# Reading a nanobody interface with methionine–tRNA ligase

Target, a bacterial methionine–tRNA ligase, possibly a single domain of it: MNEENKVENKVDEVVEEGVSDVSLGASDTPTETSATEVTFEEFAKLEIKIGTIKTVEVVEGADKLLRLEVDFGTEERQIVSGIREYFIDPQELVGKQNPFITNLKPRVIRGLESQGMILAAHNGEDFALLDPNVPLPAGTIVR

Starting nanobody, the binder: EVQLVESGGGVVQPGGSLRLSCVASRIPFSLIAMAWYRQTPGNQRDWLATILADGDATYADSVKGRFTVSRDNAKNTVYLQMNSLRPEDTALYYCRDQQYRYWGQGTLVTVSS

Structure prediction before any mutation:
Amino acid sequence: MNEENKVENKVDEVVEEGVSDVSLGASDTPTETSATEVTFEEFAKLEIKIGTIKTVEVVEGADKLLRLEVDFGTEERQIVSGIREYFIDPQELVGKQNPFITNLKPRVIRGLESQGMILAAHNGEDFALLDPNVPLPAGTIVR
Amino acid sequence: EVQLVESGGGVVQPGGSLRLSCVASRIPFSLIAMAWYRQTPGNQRDWLATILADGDATYADSVKGRFTVSRDNAKNTVYLQMNSLRPEDTALYYCRDQQYRYWGQGTLVTVSS
């Protein structure tokens, strides 16, 4: 997730608030920003749904990208994700359910529109996608 | 515990047909995508087809137009109809559940004259 977003998302690179107030704290210890803690109301703005992956394609010329078509029940979306390197056979993902963020503004990645983000966990060496512990209808809300 | 049991393999001449079955138990089958794979000696398992819980199916290019996957949720069974079989279709065929990632034991298909 993090590497994918930093490498593949050039036009959507968000300039973090550039205010130097972190460096202007009363001590040498950086002042934590509100970005480390969020309110419930801020979290509730995210729309996270269980999606079922219907198709998976490698993106020609992009060795890190998969193009997913994902079913959310009432709609299907194209989602582009930098998870290719973690799967010897990406077709194992067809039929897999996963939580996705579904209310990000669409992004263009290597000329492909991405209408959401697959949620994954990694720590730089280990990588995992996420499963619901039981099967759920596509579009089931995660909160 | 989950069990997936394939059946229907056998010996068939080139151009022939076979229908494989995979019966699933102790799994919420009607909510789960199911897949078919095959394996030849010395190679990794190759994906062939996946059928979603709602019946929508996707296929590998190598079998598209010749193989059809279907399901009967009342019988907890997924099927693979294989037509126009070729010698290169000779393999051990497995079903797999795509939620919990269990595999069956496999059923052997031999295509030879």

The site on the target includes strand residues Lys54 and Gly95 to Gln97, helical Gln91 and Glu92, and loop residues Asp89, Val94 and Pro132 to Pro135. Numbering is sequential along each chain and follows no antibody scheme.

Every structure here, and every gain, loss or tie, is computed rather than measured. Each round edits the parent sequence, meaning the best design so far, and is compared with it.

## CDR3 and the target's proline loop

Problem: Should I prioritize phenylalanine in place of Gln99 together with serine in place of Arg101, both in the binder's CDR3?

Solution: Yes, predicted binding rises, and both edits enter the parent sequence. Gln99 hydrogen-bonds to the backbone of target Pro132 and rests on Pro135. Phe99 lies against target Gln97, Pro132, Val134 and Pro135, and its backbone bonds to Lys96. Ser101 gives up arginine's salt bridge with target Asp131 but removes a positive charge near Lys96. Binder Gln98 also gains a bond to the backbone of target Gln91, while Ala33 eases away from Gly95. Broader nonpolar contact and less repulsion could both help, and this round cannot separate them.

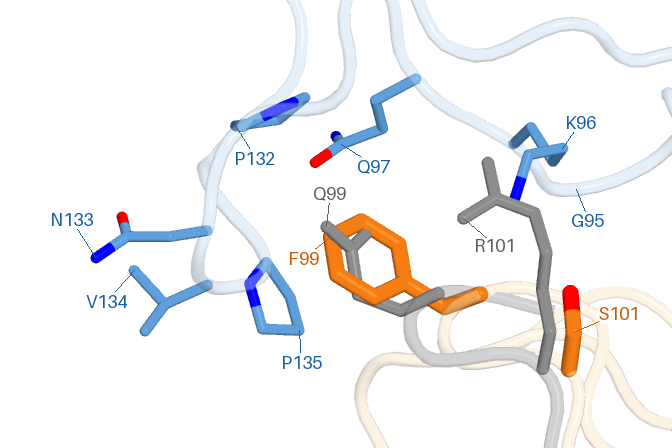
Phenylalanine in place of Gln99 and serine in place of Arg101 near target Lys96, Gln97 and Pro132 to Pro135, with old side chains gray, new ones orange and target residues blue. Each close-up shows one of several predicted models, with close polar atoms joined by dashes; only those that persist from model to model count as bonds in the text.

## CDR2 and target Lys54

Problem: Is the variant with glutamine in place of Asp56, in CDR2, a stronger binder?

Solution: No, it is predicted to bind about as well, and the parent sequence stands. The salt bridge with target Lys54 becomes a hydrogen bond, so a neutral partner appears to serve as well as a charged one.

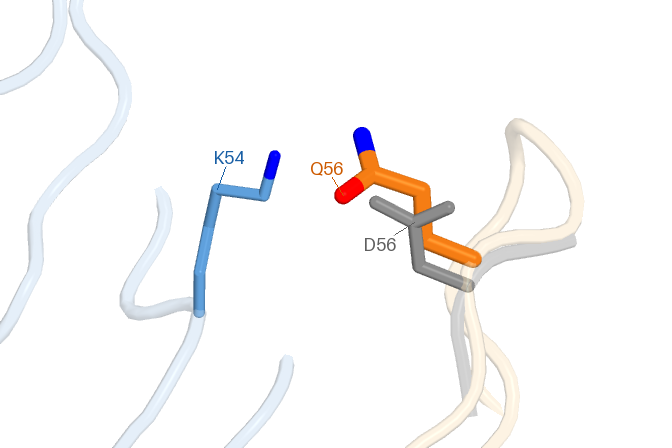
Glutamine in place of Asp56, beside target Lys54.

Problem: Would the binder bind better or worse with valine in place of Asp56?

Solution: Neither, predicted binding is similar, and Asp56 stays. Valine makes no lasting contact with the target, so the bridge to Lys54 seems dispensable. Salt bridges often add little when water competes for both charges.

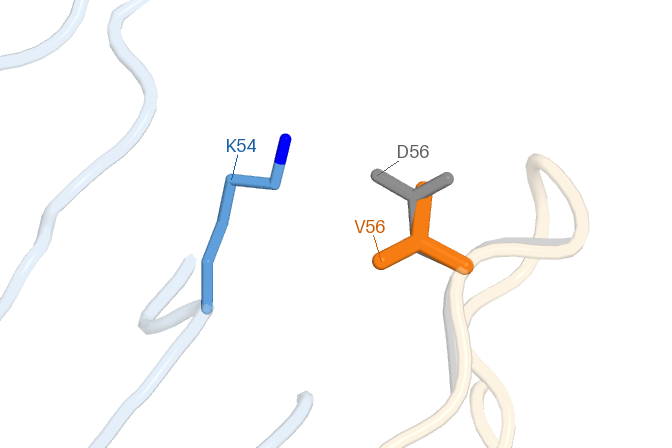
Valine in place of Asp56, with target Lys54.

## CDR3 and the target backbone

Problem: With isoleucine in place of Gln98, how does the binder compare with the parent sequence?

Solution: It is predicted to bind far worse, so Gln98 stays. Glutamine hydrogen-bonds to the backbone of target Gln91 and Val94, whereas isoleucine can only lean on Gly95 and Lys96. Binder Phe99 also loses its backbone bond to target Lys96, and binder Asp54 approaches the like-charged target Asp71. New contacts from binder Leu31 to Pro137 and Ala33 to Gly95 do not compensate. The glutamine amide probably anchors CDR3.

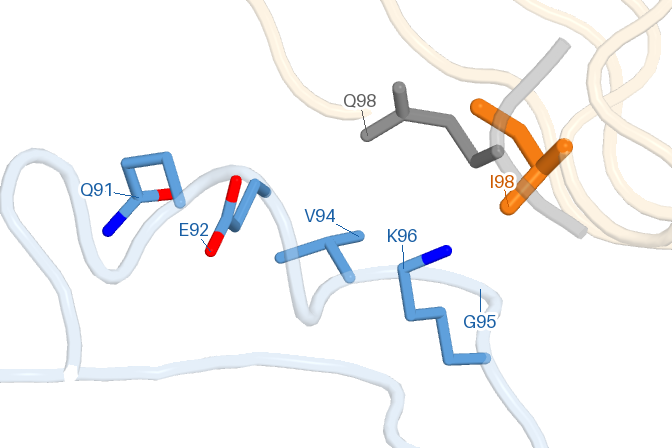
Isoleucine in place of Gln98, near target Gln91 and Val94 to Lys96.

## CDR1 and CDR3 around target Pro135

Problem: Should I prioritize glutamine in place of Leu31, in CDR1?

Solution: Yes, modelled binding improves, and Gln31 joins the parent sequence. Both side chains rest on target Pro135, so the contacts do not explain the gain. A polar tip may simply be more comfortable if this position is partly exposed to water.

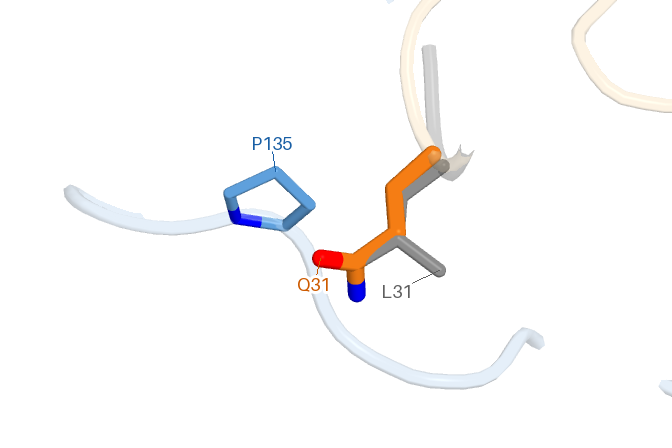
Glutamine in place of Leu31, beside target Pro135.

Problem: Is the variant with methionine in place of Phe99 a stronger binder?

Solution: No, it is predicted to be weaker and is set aside. Methionine keeps the backbone bond to target Lys96 but packs only against Pro132, giving up Gln97, Val134 and Pro135. A broad, flat ring seems to cover this patch better than a flexible chain.

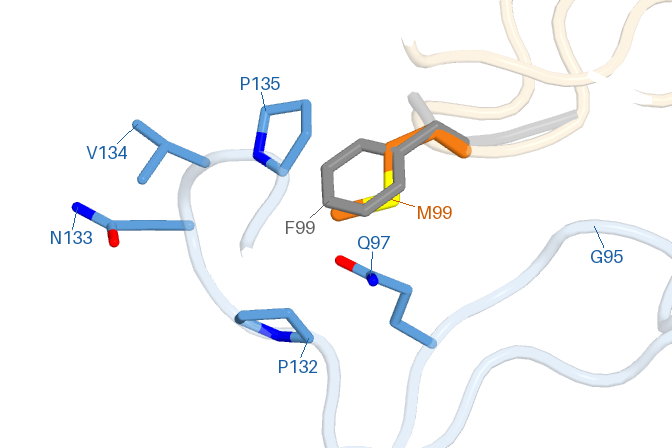
Methionine in place of Phe99, facing target Gln97 and Pro132 to Pro135.

## CDR2 and target Gln91

Problem: Would the binder bind better or worse with asparagine in place of Thr50, in CDR2?

Solution: Better, in the prediction, and Asn50 is carried forward. It keeps threonine's contact with target Val94 and adds a hydrogen bond to Gln91. The amide probably reaches a partner that the shorter hydroxyl cannot.

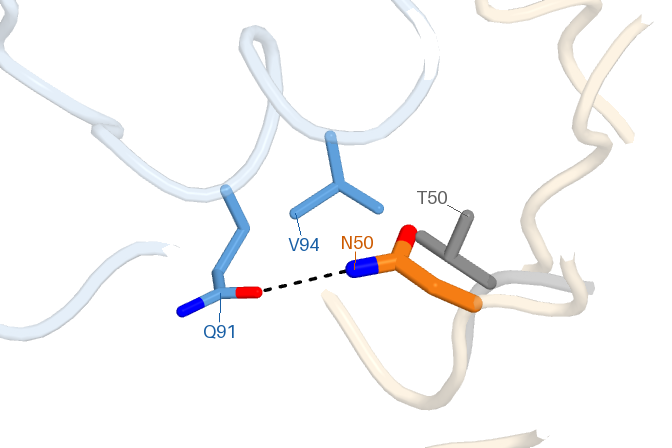
Asparagine in place of Thr50, with target Gln91 and Val94.

## CDR3 and its neighbors across the site

Problem: With arginine in place of Ile32 in CDR1 and threonine in place of Ser101, how does the binder compare with the parent sequence?

Solution: Its computed binding is far worse, and neither edit is kept. Ile32 only grazes target Pro135, and Ser101 only grazes Lys96. The variant has no reliably placed complex, so its contacts cannot be read. A long, charged arginine could disturb CDR1, but either edit may be responsible.

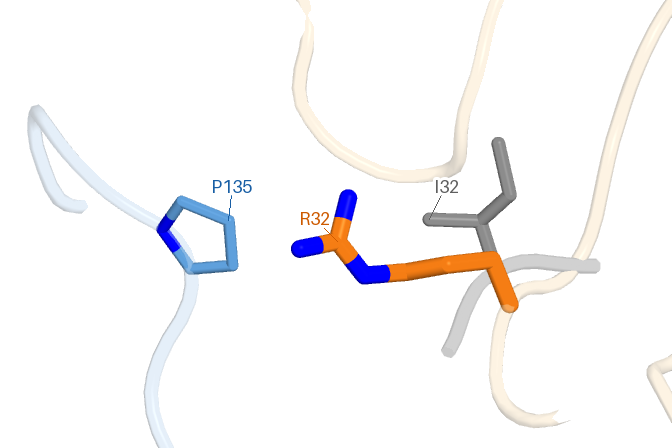
Arginine in place of Ile32, near target Pro135.

Problem: Should I prioritize arginine in place of Phe99 together with threonine in place of Tyr100?

Solution: No, predicted binding falls sharply, and the parent sequence stands. Arg99 still meets target Val134 and Pro135 but loses Gln97, Pro132 and the backbone bond to Lys96. Tyr100 brushes target Asn133 to Pro135, while Thr100 makes no consistent contact. Charge on a largely nonpolar patch may be costly, though two rings disappear together and the blame cannot be divided.

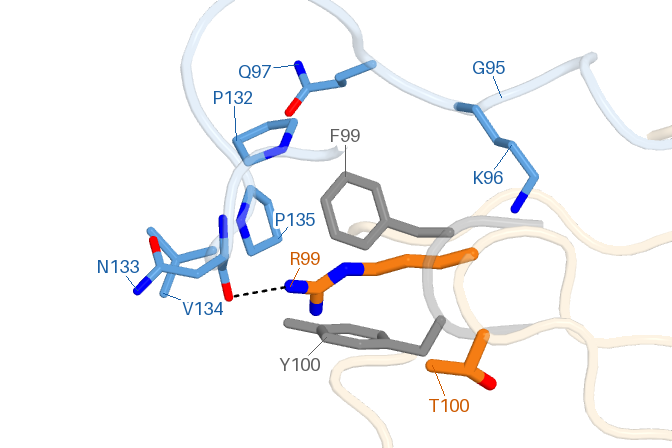
Arginine in place of Phe99 and threonine in place of Tyr100, near target Lys96, Gln97 and Pro132 to Pro135.

Problem: Is the variant with isoleucine in place of Leu52, in CDR2, and methionine in place of Phe99 a stronger binder?

Solution: No, it is predicted to be much weaker, and both edits are dropped. Ile52 lies against target Lys54 just as leucine does. Met99 retains the backbone bond to Lys96, but its packing shrinks to Pro135 alone. Methionine's earlier result suggests it accounts for some of the loss, while isoleucine's share is uncertain.

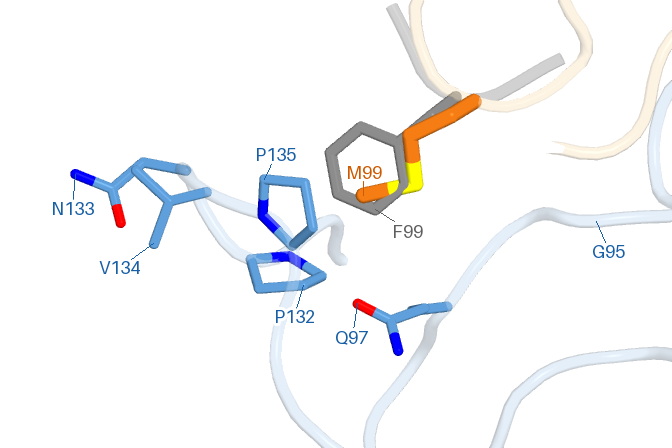
Methionine in place of Phe99, with target Gln97 and Pro132 to Pro135.

Problem: Would the binder bind better or worse with valine in place of Tyr100?

Solution: Far worse, the prediction says, so Tyr100 stays. The variant has no dependable binding orientation. Tyrosine's slight contact with target Asn133 to Pro135 hardly explains so large a loss. Its ring may instead help hold CDR3 in shape.

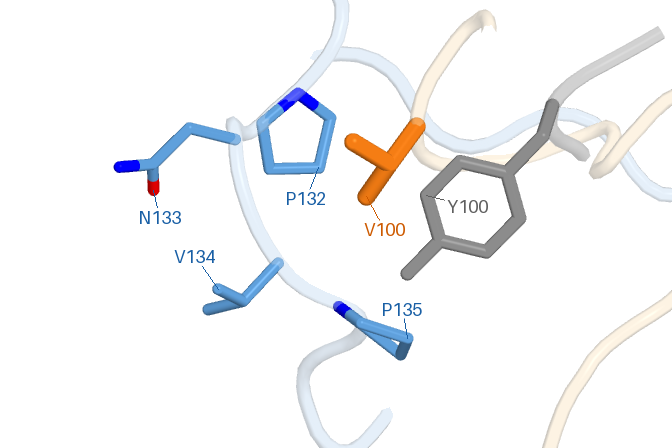
Valine in place of Tyr100, near target Pro132 to Pro135.

Problem: With valine in place of Ala33 in CDR1 and asparagine in place of Asp56, how does the binder compare with the parent sequence?

Solution: It is expected to bind worse and is not kept. Val33 presses on target Val94 and Gly95, which alanine scarcely reaches, and Asn56 loses the bridge to Lys54. Binder Ser101 gains a hydrogen bond to target Lys96, but Gln98 loses its bond to the Val94 backbone. Since position 56 tolerates other edits, crowding by valine is the likelier cause, though it is not tested alone.

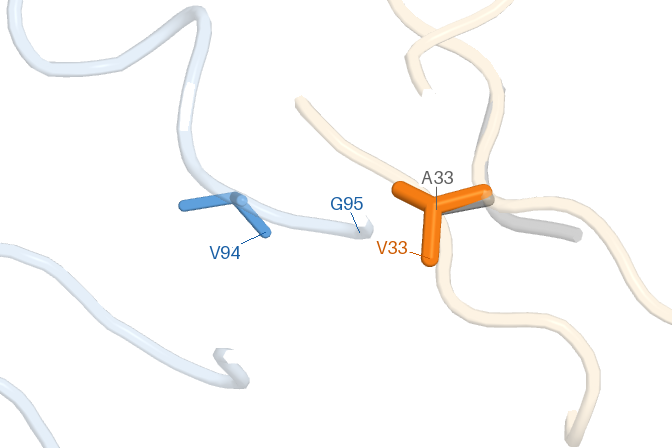
Valine in place of Ala33, beside target Val94 and Gly95.

Problem: Should I prioritize glycine in place of Tyr100?

Solution: No, predicted binding drops steeply, and the parent sequence is unchanged. Tyrosine's light touch on target Asn133 to Pro135 gives way to a complex too uncertain to interpret. Flexible glycine and branched valine both fare badly, which suggests that the missing tyrosine side chain is what matters.

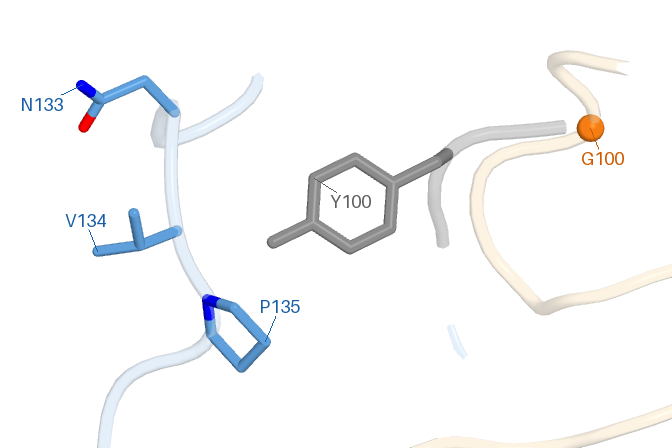
Glycine in place of Tyr100, laid onto the parent sequence's pose near target Asn133 to Pro135.

## CDR2 and CDR3 along the target's strands

Problem: Is the variant with phenylalanine in place of Leu52 and lysine in place of Asp54, both in CDR2, a stronger binder?

Solution: No, its predicted binding is far weaker, and neither edit is adopted. Phe52 keeps leucine's contact with target Lys54 and adds Val94. Binder position 54 has no stable target contact before or after. Elsewhere, hydrogen bonds vanish from binder Tyr37 to target Asp89, and from binder Asn50 and Gln98 to target Gln91. The larger ring may shift the binder, although the charge reversal could also contribute.

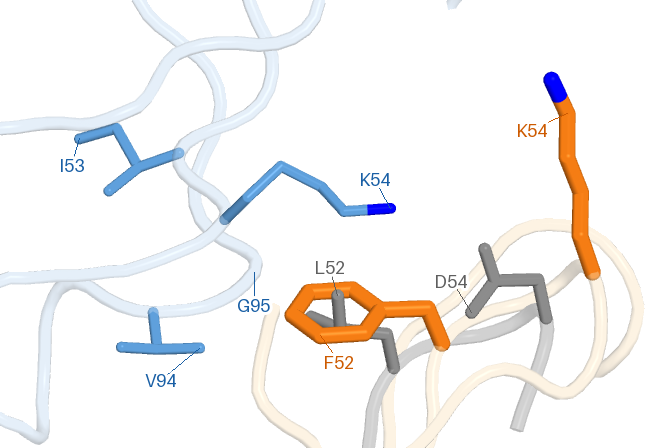
Phenylalanine in place of Leu52 and lysine in place of Asp54, near target Ile53, Lys54, Val94 and Gly95.

Problem: Would the binder bind better or worse with leucine in place of Asn50 and alanine in place of Phe99?

Solution: Much worse, as modelled, so both edits are discarded. No trustworthy pose emerges. Leucine lacks the amide that bonds to target Gln91, and alanine is too small to span Gln97 and the proline loop. Either loss could matter.

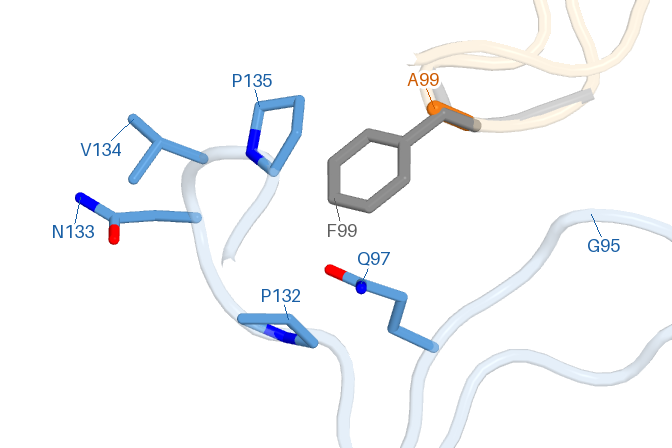
Alanine in place of Phe99, laid onto the parent sequence's pose near target Gln97 and Pro132 to Pro135.

## The whole interface

The best design carries Gln31, Asn50, Phe99 and Ser101. It is predicted to bind far better than the starting nanobody, with moderate confidence in the modelled interface.

Final sequence: EVQLVESGGGVVQPGGSLRLSCVASRIPFSQIAMAWYRQTPGNQRDWLANILADGDATYADSVKGRFTVSRDNAKNTVYLQMNSLRPEDTALYYCRDQFYSYWGQGTLVTVSS

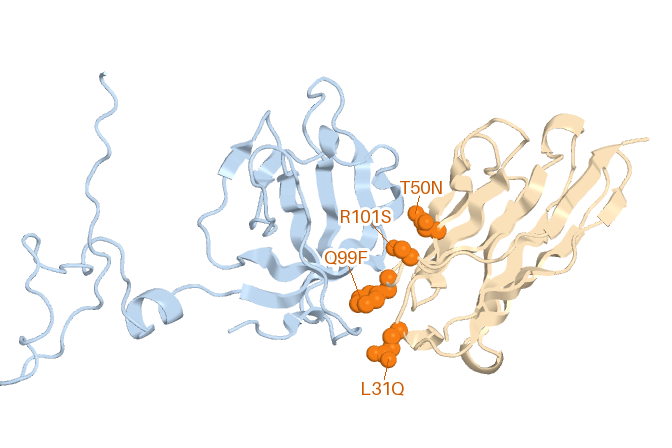
The final complex, with the target pale blue, the binder pale orange and side chains that differ from the start as orange spheres.

The predictions favor a binder that combines hydrogen bonds around target Gln91 with nonpolar cover over the proline loop. Binder positions 50 and 98 suit amides, with Asn50 bonding to target Gln91 and Gln98 to the backbone of Gln91 and Val94. Position 99 suits an aromatic ring spanning target Gln97, Pro132, Val134 and Pro135. Tyrosine is favored at 100 despite its slight contact, and glutamine over leucine at 31, while position 56 tolerates acidic, polar or nonpolar side chains. Binder Pro28, Tyr37, Trp47 and Arg96 also meet the target, at Pro135, Asp89, Gln91 and Glu92 respectively, but remain untested.

The predictions argue against replacing the amide at 98 with a hydrocarbon or removing the ring at 99 or 100. More tentatively, since the evidence comes from paired edits, they favor serine at 101 and disfavor extra bulk at 33 or 52 and positive charge at 32 or 54.